Q: The target is a DUF3168 domain-containing protein from Moraxella.

Target sequence: MNASHLIYTALSPLVSGQVYPYFIPETADDMPPYVIYQIISTMPITTLDGITHHERVRMQLDAYHSDYDELLTLYGEILDSFDKLPMSEHDGTQFSYDDGLYRASIDVLFNHTAK

Starting antibody Fv, with each chain numbered sequentially: VH: EVQLQESGPSLVKPSQTLSLTCSVTGDSYEYNFISWIRKFPGNKLEYMGYIYSDELIYYHPSLKSRISITRDTSKNQYYLQLNSVTTEDTATYYCARNQGFYWGQGTSVTVSS VL: DIVLTQSPATLSVTPGDSVSLSCRASQSVGSKLHWYQQKSHESPRLLIKYAKSSASGIPSRFSGSGSGTDFTLSINSVETEDFGMYFCQQSKSDLLTFGGGTKLEIK

Here is the predicted structure of the unmutated complex.
């Protein structure tokens, strides 16, 4: 399964399916909670038998909520969901606030099949 | 704009399988969170089940033994099957996309001999 | 199961009246309580999400309040297009449920 599919399946129950690449589409509700993701980099996984279709993906997840305590709850639930990602590693989180929205910017690495 | 449209038979005999289709148009985003909901005579609403992905589907516990929700992403269609129907399954059936809170028009299904 | 009890079952009012509709949950749903309007032969329409947040395009006369177990939908100065059914719905549990509804009708 590719990275977008893995992230959507892992996180969608937490935010009622509001898991989007880069930005919220116009056909979606822009009311929190939601998660925006972005693939930052990929690295191919190579074996002695040659190149595989597997990659290690670095992804940034931006979780949003209008209430601070609810954002912290969502953040914890997202971290717990990393067990659903192949070989996942939480690489840090930055918190911010802008224009009525609290944000957790989560950096995660995991393996996916690029096919 | 996103549109959902239910289709299927309006009359089903008891003990048969009810099969409905939800067609989603007006959006190129492939990850739809789709729910099936029904309204009984007497204006009661029930969530029947919902699908996030092929790996993540939820069914109402009272329906779990006879319900199936599937999808065809190439057609952007979502399917409801309800086996072994009785007259108590007579209802208006809706599909809804939770992202943006879009609802279909509903389709009326009567279960009778 | 989280049971949502709506009261009253029927509310008869004159246009221009202000009304409050009640939804009570059998256990806490936090703020995960949403309000829908449904008119005859139409699909449900989302009015309020997360107890207090208006859905897009909803007139300001609709407002929501409450948290935990007790929730209220308020309609300030009812208009003739407001008559119909009103449902609350919770999304706290994996088993999503609706209330039994309140019918808003002309007196």
């Amino acid at each position: 399964m590719n990275a977008s599919h893995l992230i959507y399946t892992a996180l969608s129950p937490l935010v009622s399916g509001q898991v989007y690449p880069y930005f919220i589409p116009e056909t979606a509700d822009d009311m929190p909670p939601y998660v925006i993701y972005q693939i930052i980099s990929t690295m191919p996984i190579t074996t002695l038998d040659g190149i595989t279709h597997h990659e290690r993906v670095r992804m940034q997840l931006d979780a949003y909520h209008s209430d601070y305590d609810e954002l912290l709850t969502l953040y914890g639930e997202i971290l717990d969901s990393f067990d659903k990602l192949p070989m996942s590693e939480h690489d840090g989180t930055q918190f911010s606030y802008d224009d009525g929205l609290y944000r957790a910017s989560i950096d995660v690495l995991f393996n996916h099949t690029a096919k | 704009e996103v549109q959902l449209q239910e289709s299927g038979p309006s009359l089903v005999k008891p003990s048969q399988t009810l099969s409905l289709t939800c067609s989603v148009t007006g959006d190129s985003y492939e990850y739809n969170f789709i729910s099936w909901i029904r309204k009984f005579p007497g204006n009661k609403l029930e969530y029947m089940g919902y699908i996030y992905s092929d790996e993540l589907i939820y069914y109402h516990p009272s329906l779990k033994s006879r319900i199936s929700i599937t999808r065809d992403t190439s057609k952007n269609q979502y399917y409801l099957q309800l086996n072994s129907v009785t007259t108590e399954d007579t209802a208006t059936y809706y599909c809804a996309r939770n992202q943006g809170f879009y609802w279909g028009q509903g389709t009326s299904v009567t279960v009778s001999s | 199961d989280i049971v949502l009890t709506q009261s009253p079952a029927t509310l008869s009012v004159t246009p221009g009246d202000s009304v409050s509709l009640s939804c009570r949950a059998s256990q806490s749903v936090g703020s995960k309580l949403h309000w829908y309007q449904q008119k005859s032969h139409e699909s449900p329409r989302l009015l309020i999400k997360y107890a207090k947040s208006s859905a897009s395009g909803i007139p300001s006369r609709f407002s929501g309040s409450g948290s935990g177990t007790d929730f209220t939908l308020s309609i300030n100065s009812v208009e003739t297009e407001d008559f119909g059914m009103y449902f609350c719905q919770q999304s706290k549990s994996d088993l999503l449920t609706f209330g039994g509804g309140t019918k808003l009708e002309i007196k």

A: All structures and effects of mutations here come from computer predictions, not measurements.

Q: Round 1 changes heavy Tyr29 to Ser, Phe33 to Leu and Tyr102 to Thr. What happens?

A: This is predicted to impair binding severely. Their rings lay against target Tyr20 and Pro21, Ser16 and Gly17, and Thr27, respectively. Smaller side chains may cover these surfaces poorly, but no reliable pose emerges.

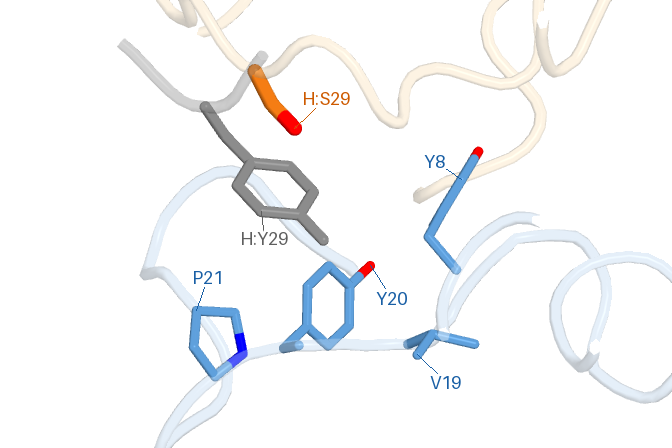
Heavy Tyr29 to Ser, overlaid on the parent pose near target Val19, Tyr20 and Pro21, with the old side chain gray, the new orange and the target blue. These views use one predicted model apiece and draw its polar contacts as dashes; some don't hold up in repeat predictions, and the text doesn't count them.

Q: Round 2 tries heavy Phe33 to Ser and Gly100 to Leu.

A: The pair is expected to hurt badly, leaving the placement uncertain. Serine cannot match the ring's coverage of target Ser16 and Gly17, and leucine may crowd the Thr27 to Asp29 loop, which Gly100 skimmed.

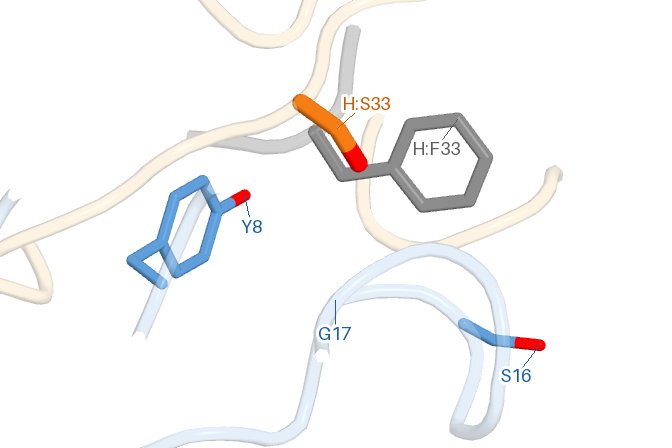
Heavy Phe33 to Ser, overlaid on the parent pose near target Ser16 and Gly17.

Q: What about round 3, heavy Asn32 to Leu and Phe33 to Leu, with light Ser53 to Leu?

A: These are predicted to destabilize the complex greatly, with no dependable pose. Heavy Asn32 only grazed target Tyr8, as light Ser53 did Met31, so losing the better-packed heavy Phe33 is a plausible cause.

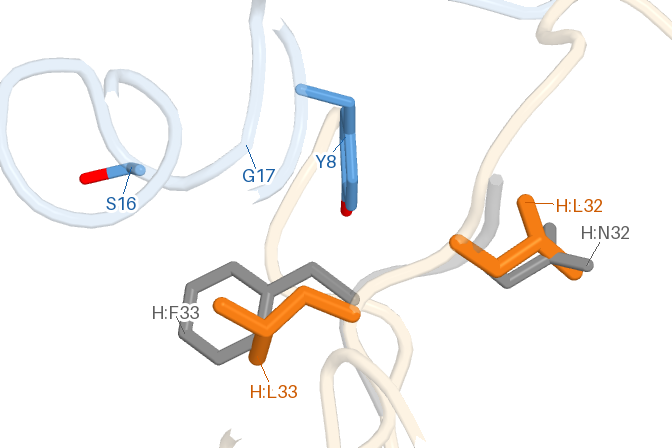
Heavy Phe33 to Leu and Asn32 to Leu, overlaid on the parent pose near target Tyr8, Ser16 and Gly17.

Q: Round 4 takes heavy Glu55 to Lys and Tyr102 to His.

A: Binding is predicted to be sharply impaired, and the new contacts are unclear. Glu55 hydrogen-bonded to target His5, a partner that may suit lysine's positive charge less well. Heavy Tyr102 had bonded to the backbone of target Thr27.

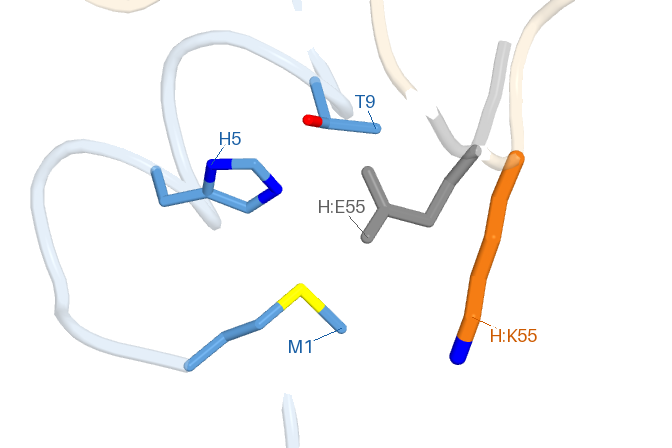
Heavy Glu55 to Lys, overlaid on the parent pose near target Met1 and His5.

Q: And round 5, heavy Phe33 to Tyr and Ser53 to Asp?

A: Together they are expected to hurt greatly, and the antibody finds no settled position. Tyrosine adds a hydroxyl near target Ser16 and Gly17, while aspartate puts a charge where serine hydrogen-bonded to target Thr9. Either could fit poorly.

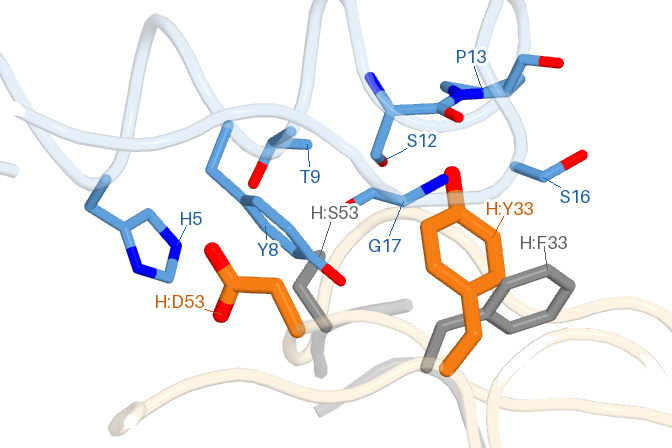
Heavy Phe33 to Tyr and Ser53 to Asp, overlaid on the parent pose near target Thr9, Ser16 and Gly17.

Q: Round 6 combines heavy Asp27 to Thr, Tyr31 to Asn and Gly100 to Ser.

A: The complex is predicted to be heavily destabilized, its pose uncertain. Asp27 hydrogen-bonded to target Thr27, and heavy Tyr31 rested along target Ser4, His5 and Tyr8. Asparagine probably covers too little of that helix.

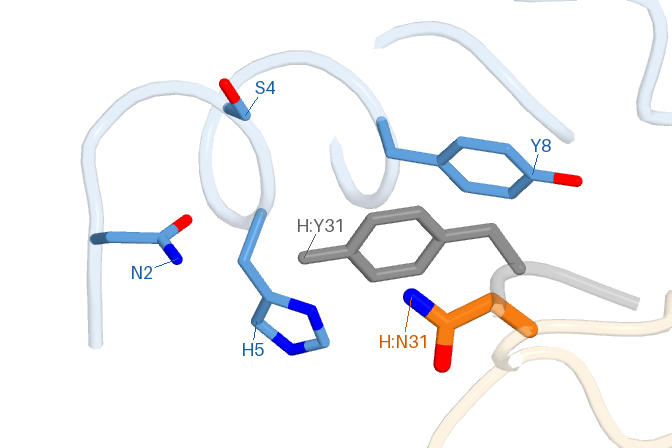
Heavy Tyr31 to Asn near target Ser4, His5 and Tyr8.

Q: How does round 7 fare, with heavy Asn98 to Asp and light Ser53 to His?

A: It is predicted to impair binding drastically, with no trustworthy pose. The original residues only brushed target Ser16 and Met31, respectively, so lost contacts hardly explain it.

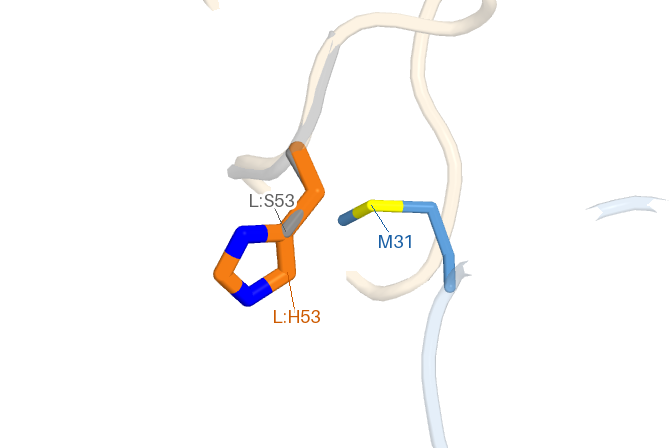
Light Ser53 to His, overlaid on the parent pose near target Met31.

Q: Round 8 brings heavy Leu56 to Phe and light Ser31 to Gly.

A: They are expected to hurt considerably, and the arrangement is unresolved. Heavy Leu56 nestled against target Thr9 and Pro13, where a rigid ring may fit less well. Light Ser31 had only marginal contact with target Glu70.

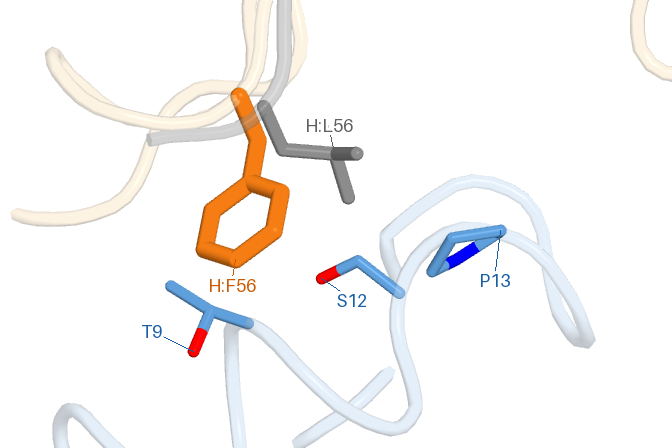
Heavy Leu56 to Phe near target Thr9 and Pro13.

Q: In round 9, heavy Tyr31 goes to Val and Arg97 to Asn.

A: That is predicted to destabilize the complex severely, again without a reliable pose. Valine lacks the ring that covered target Ser4, His5 and Tyr8, and asparagine may be too short for arginine's bond to the target Thr27 backbone.

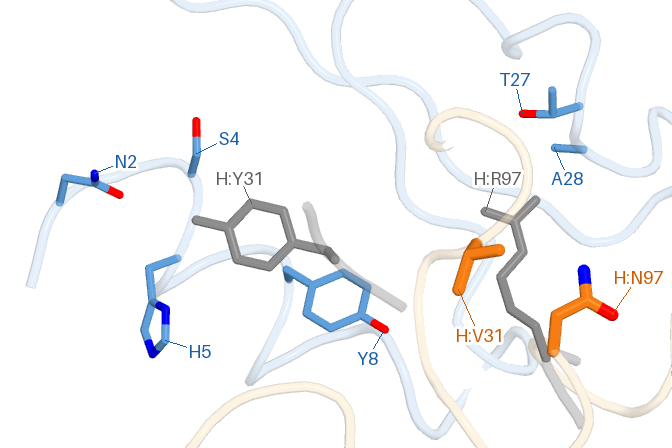
Heavy Tyr31 to Val and Arg97 to Asn, overlaid on the parent pose near target His5, Tyr8 and Thr27.

Q: Round 10 changes heavy Asp27 to Tyr, Tyr52 to Ile and Phe101 to Leu.

A: This is predicted to improve binding, and becomes the parent sequence. Heavy Ile52 keeps target Ser12 and Pro13 and adds Tyr8, which heavy Tyr29 and the heavy Phe33 backbone now also engage. Heavy Leu101 still meets target Asp29. Heavy positions 27 and 97 lose their hydrogen bonds to target Thr27, and heavy Gln99 its bond to target Gly17. A closer fit on the helix may outweigh these losses, though no mutation is isolated.

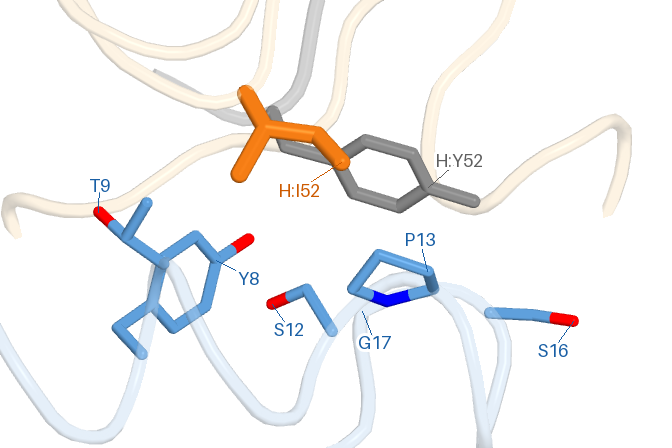
Heavy Tyr52 to Ile near target Tyr8, Ser12 and Pro13.

Q: Round 11 adds heavy Gly26 to His and Arg97 to Leu.

A: The pair is expected to help, and is carried into the parent sequence. Position 26 still just skims target Thr27, and 97 has no lasting target contact before or after. The effect seems indirect: new hydrogen bonds join heavy Ser28 to target Thr27, light Ser53 to the target Pro32 backbone, and the light Ser56 backbone to target Asp29.

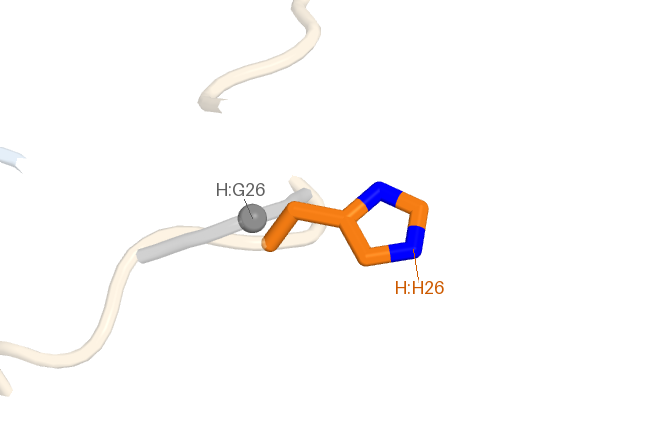
Heavy Gly26 to His, with no target residue close enough to draw.

Q: What of round 12, heavy Tyr27 to Leu and Tyr31 to Asn?

A: Binding is predicted to be greatly impaired, and the antibody sits differently. Heavy Leu27 has no lasting contact. Heavy Tyr31's packing and bond to target His5 give way to a backbone bond between Asn31 and target Ile51, suggesting the ring helps anchor the pose.

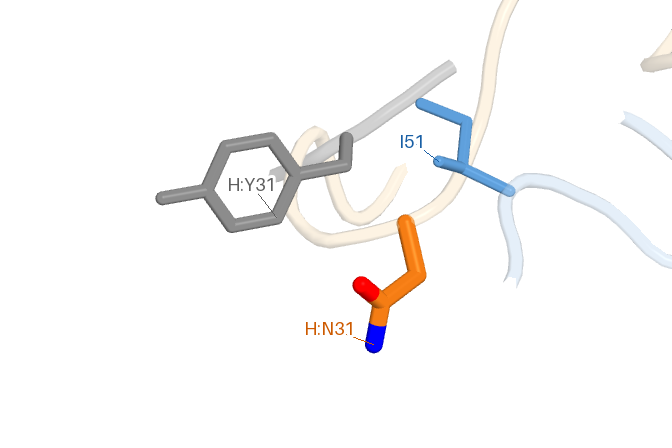
Heavy Tyr31 to Asn near target Ile51, with the old binder overlaid on the new pose.

Q: Round 13 takes heavy His26 to Phe, Tyr27 to His and Leu56 to Thr.

A: These are expected to hurt substantially. Positions 26 and 27 had little contact to lose, but Thr56 keeps only target Thr9, giving up Pro13. Heavy Tyr31 and Ser53 also lose their bonds to that helix. With round 8, this suggests leucine's size and shape suit the spot.

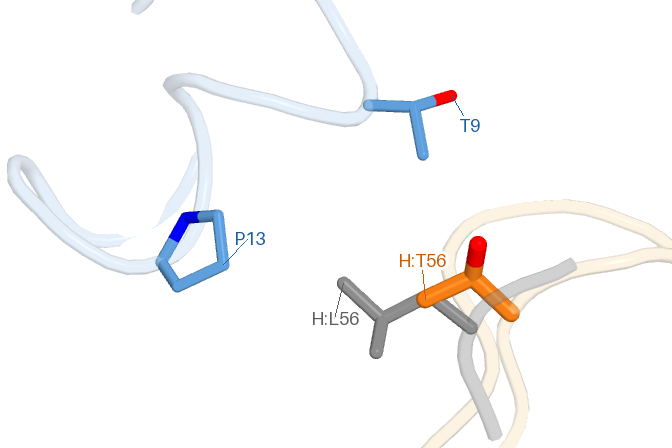
Heavy Leu56 to Thr near target Thr9 and Pro13.

Q: And light Tyr50 to His with light Ser54 to Leu, in round 14?

A: The complex is predicted to be strongly destabilized. Light Tyr50 hydrogen-bonded to target Leu14 and Ser16 and lay against Val15 and Pro33. Histidine keeps only Pro33, probably lacking the hydroxyl's reach. Light position 54 still just grazes target Met31.

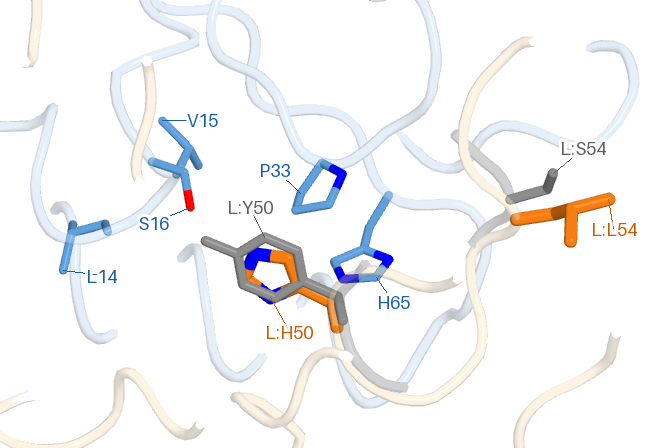
Light Tyr50 to His and Ser54 to Leu near target Leu14, Val15, Ser16 and Pro33.

Q: Round 15 tries heavy Ser28 to Asn and Asn32 to Arg, with light Ser56 to Asn.

A: Predicted binding is about unchanged, so the parent sequence stays. Heavy Arg32 brushes target Tyr8, as asparagine did. The hydrogen bonds to target Thr27, Pro32 and Asp29 gained in round 11 disappear, so they may not be essential.

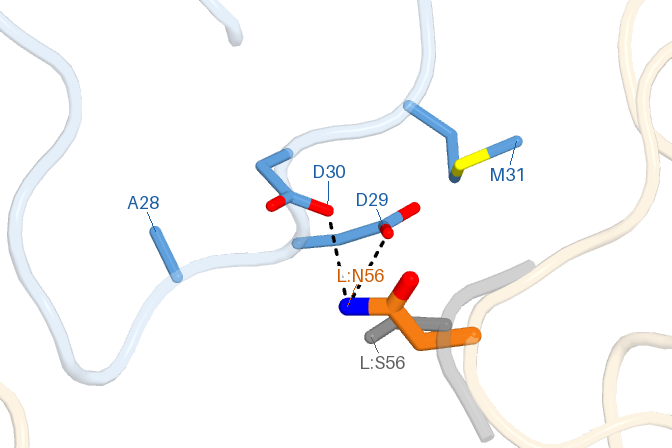
Light Ser56 to Asn near target Asp29, Asp30 and Met31.

Q: Round 16 pairs heavy Tyr27 to Ser with Tyr29 to Trp.

A: This is expected neither to help nor to hurt, and is not kept. Heavy Ser27 has no lasting contact. Tryptophan retains target Tyr20 but trades Tyr8, Val19 and Pro21 for Pro25 and Ala28, so its larger ring may compensate with different packing.

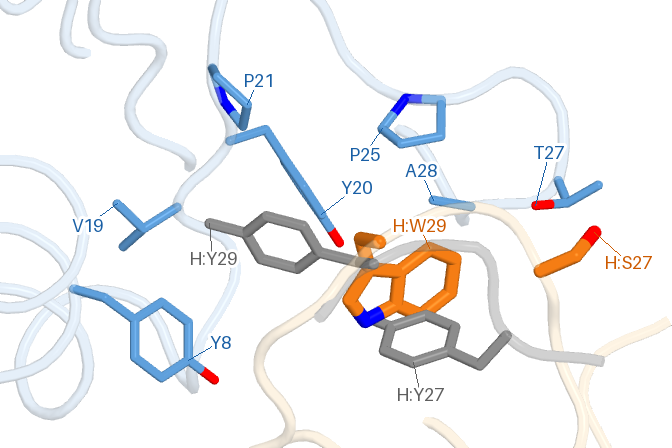
Heavy Tyr29 to Trp and Tyr27 to Ser near target Tyr20, Pro21, Pro25 and Ala28.

Q: What follows from round 17, heavy Tyr27 to Glu and Asn32 to Met?

A: They are predicted to impair binding markedly. Both positions stay peripheral, but heavy Ser28 loses its bond to target Thr27, and heavy Tyr29 its contact with target Tyr8 and bond to Val19. The heavy-chain loop may have shifted.

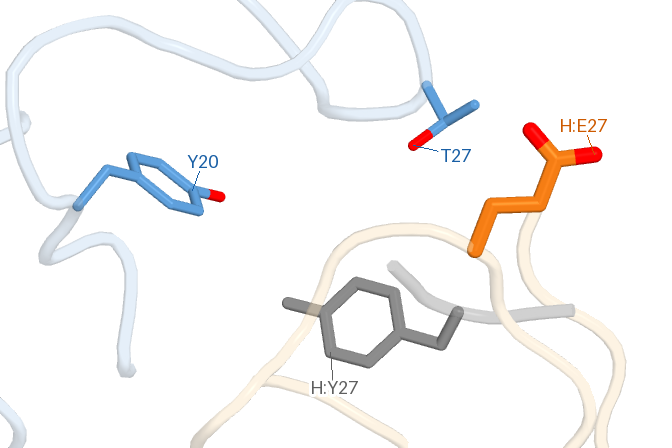
Heavy Tyr27 to Glu near target Tyr20 and Thr27.

Q: Round 18 changes heavy Asn98 to Thr and light Ser53 to Val.

A: A large destabilization of the complex is predicted. Heavy Thr98 keeps target Ser16 but loses Gly17. Light Val53 leans on target Met31 but lacks the hydroxyl that bonded to Pro32, and light Tyr50 loses its bond to the target Ser16 backbone. Both replacements branch near the backbone, which may fit poorly here.

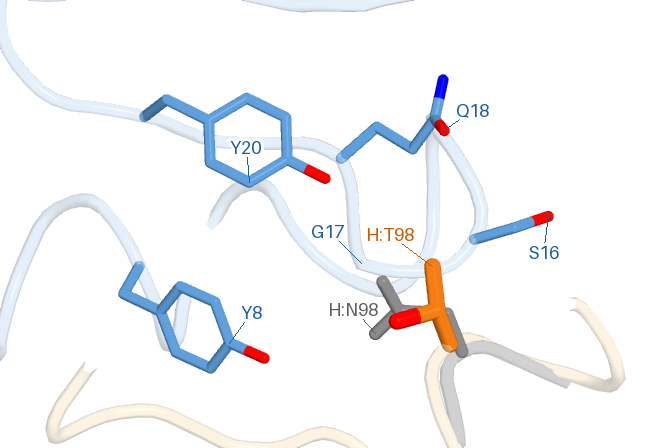
Heavy Asn98 to Thr near target Ser16 and Gly17.

Q: Which design is best overall?

A: The parent sequence from round 11, predicted to bind far better than the start. It carries heavy Gly26 to His, Asp27 to Tyr, Tyr52 to Ile, Arg97 to Leu and Phe101 to Leu.

Its sequence is: VH: EVQLQESGPSLVKPSQTLSLTCSVTHYSYEYNFISWIRKFPGNKLEYMGYIISDELIYYHPSLKSRISITRDTSKNQYYLQLNSVTTEDTATYYCALNQGLYWGQGTSVTVSS VL: DIVLTQSPATLSVTPGDSVSLSCRASQSVGSKLHWYQQKSHESPRLLIKYAKSSASGIPSRFSGSGSGTDFTLSINSVETEDFGMYFCQQSKSDLLTFGGGTKLEIK

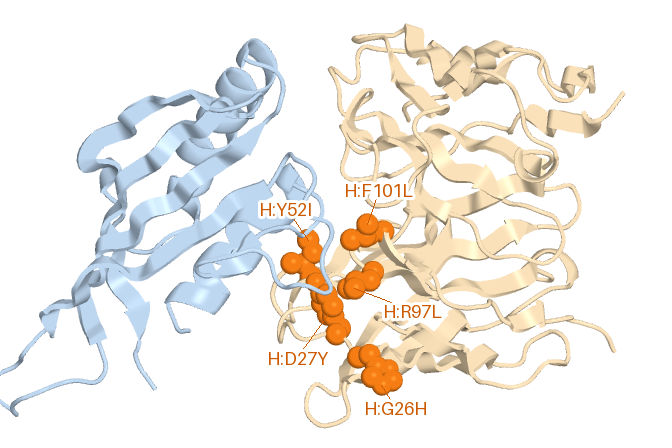
The final complex, with the target pale blue, the binder pale orange and mutated side chains as orange spheres.

Q: What does this target want from a binder?

A: The predictions favor rings at heavy 29, 31 and 33: tyrosine or tryptophan against target Tyr20, tyrosine along Ser4, His5 and Tyr8, and phenylalanine over Ser16 and Gly17. Aliphatic heavy Ile52 and Leu56 suit the helix around target Pro13, beside hydrogen bonds from heavy Ser53 and Glu55 to target Thr9 and His5.

Light Tyr50 supplies both ring and hydroxyl near target Ser16, while light Lys32 and Lys49 form salt bridges with target Glu77 and Asp29. Small polar residues are favored at heavy 98 and light 53.

The predictions argue against shrinking those key rings, resizing heavy Leu56 or enlarging light Ser53. Since mutations always came in groups, each single-position preference remains an inference.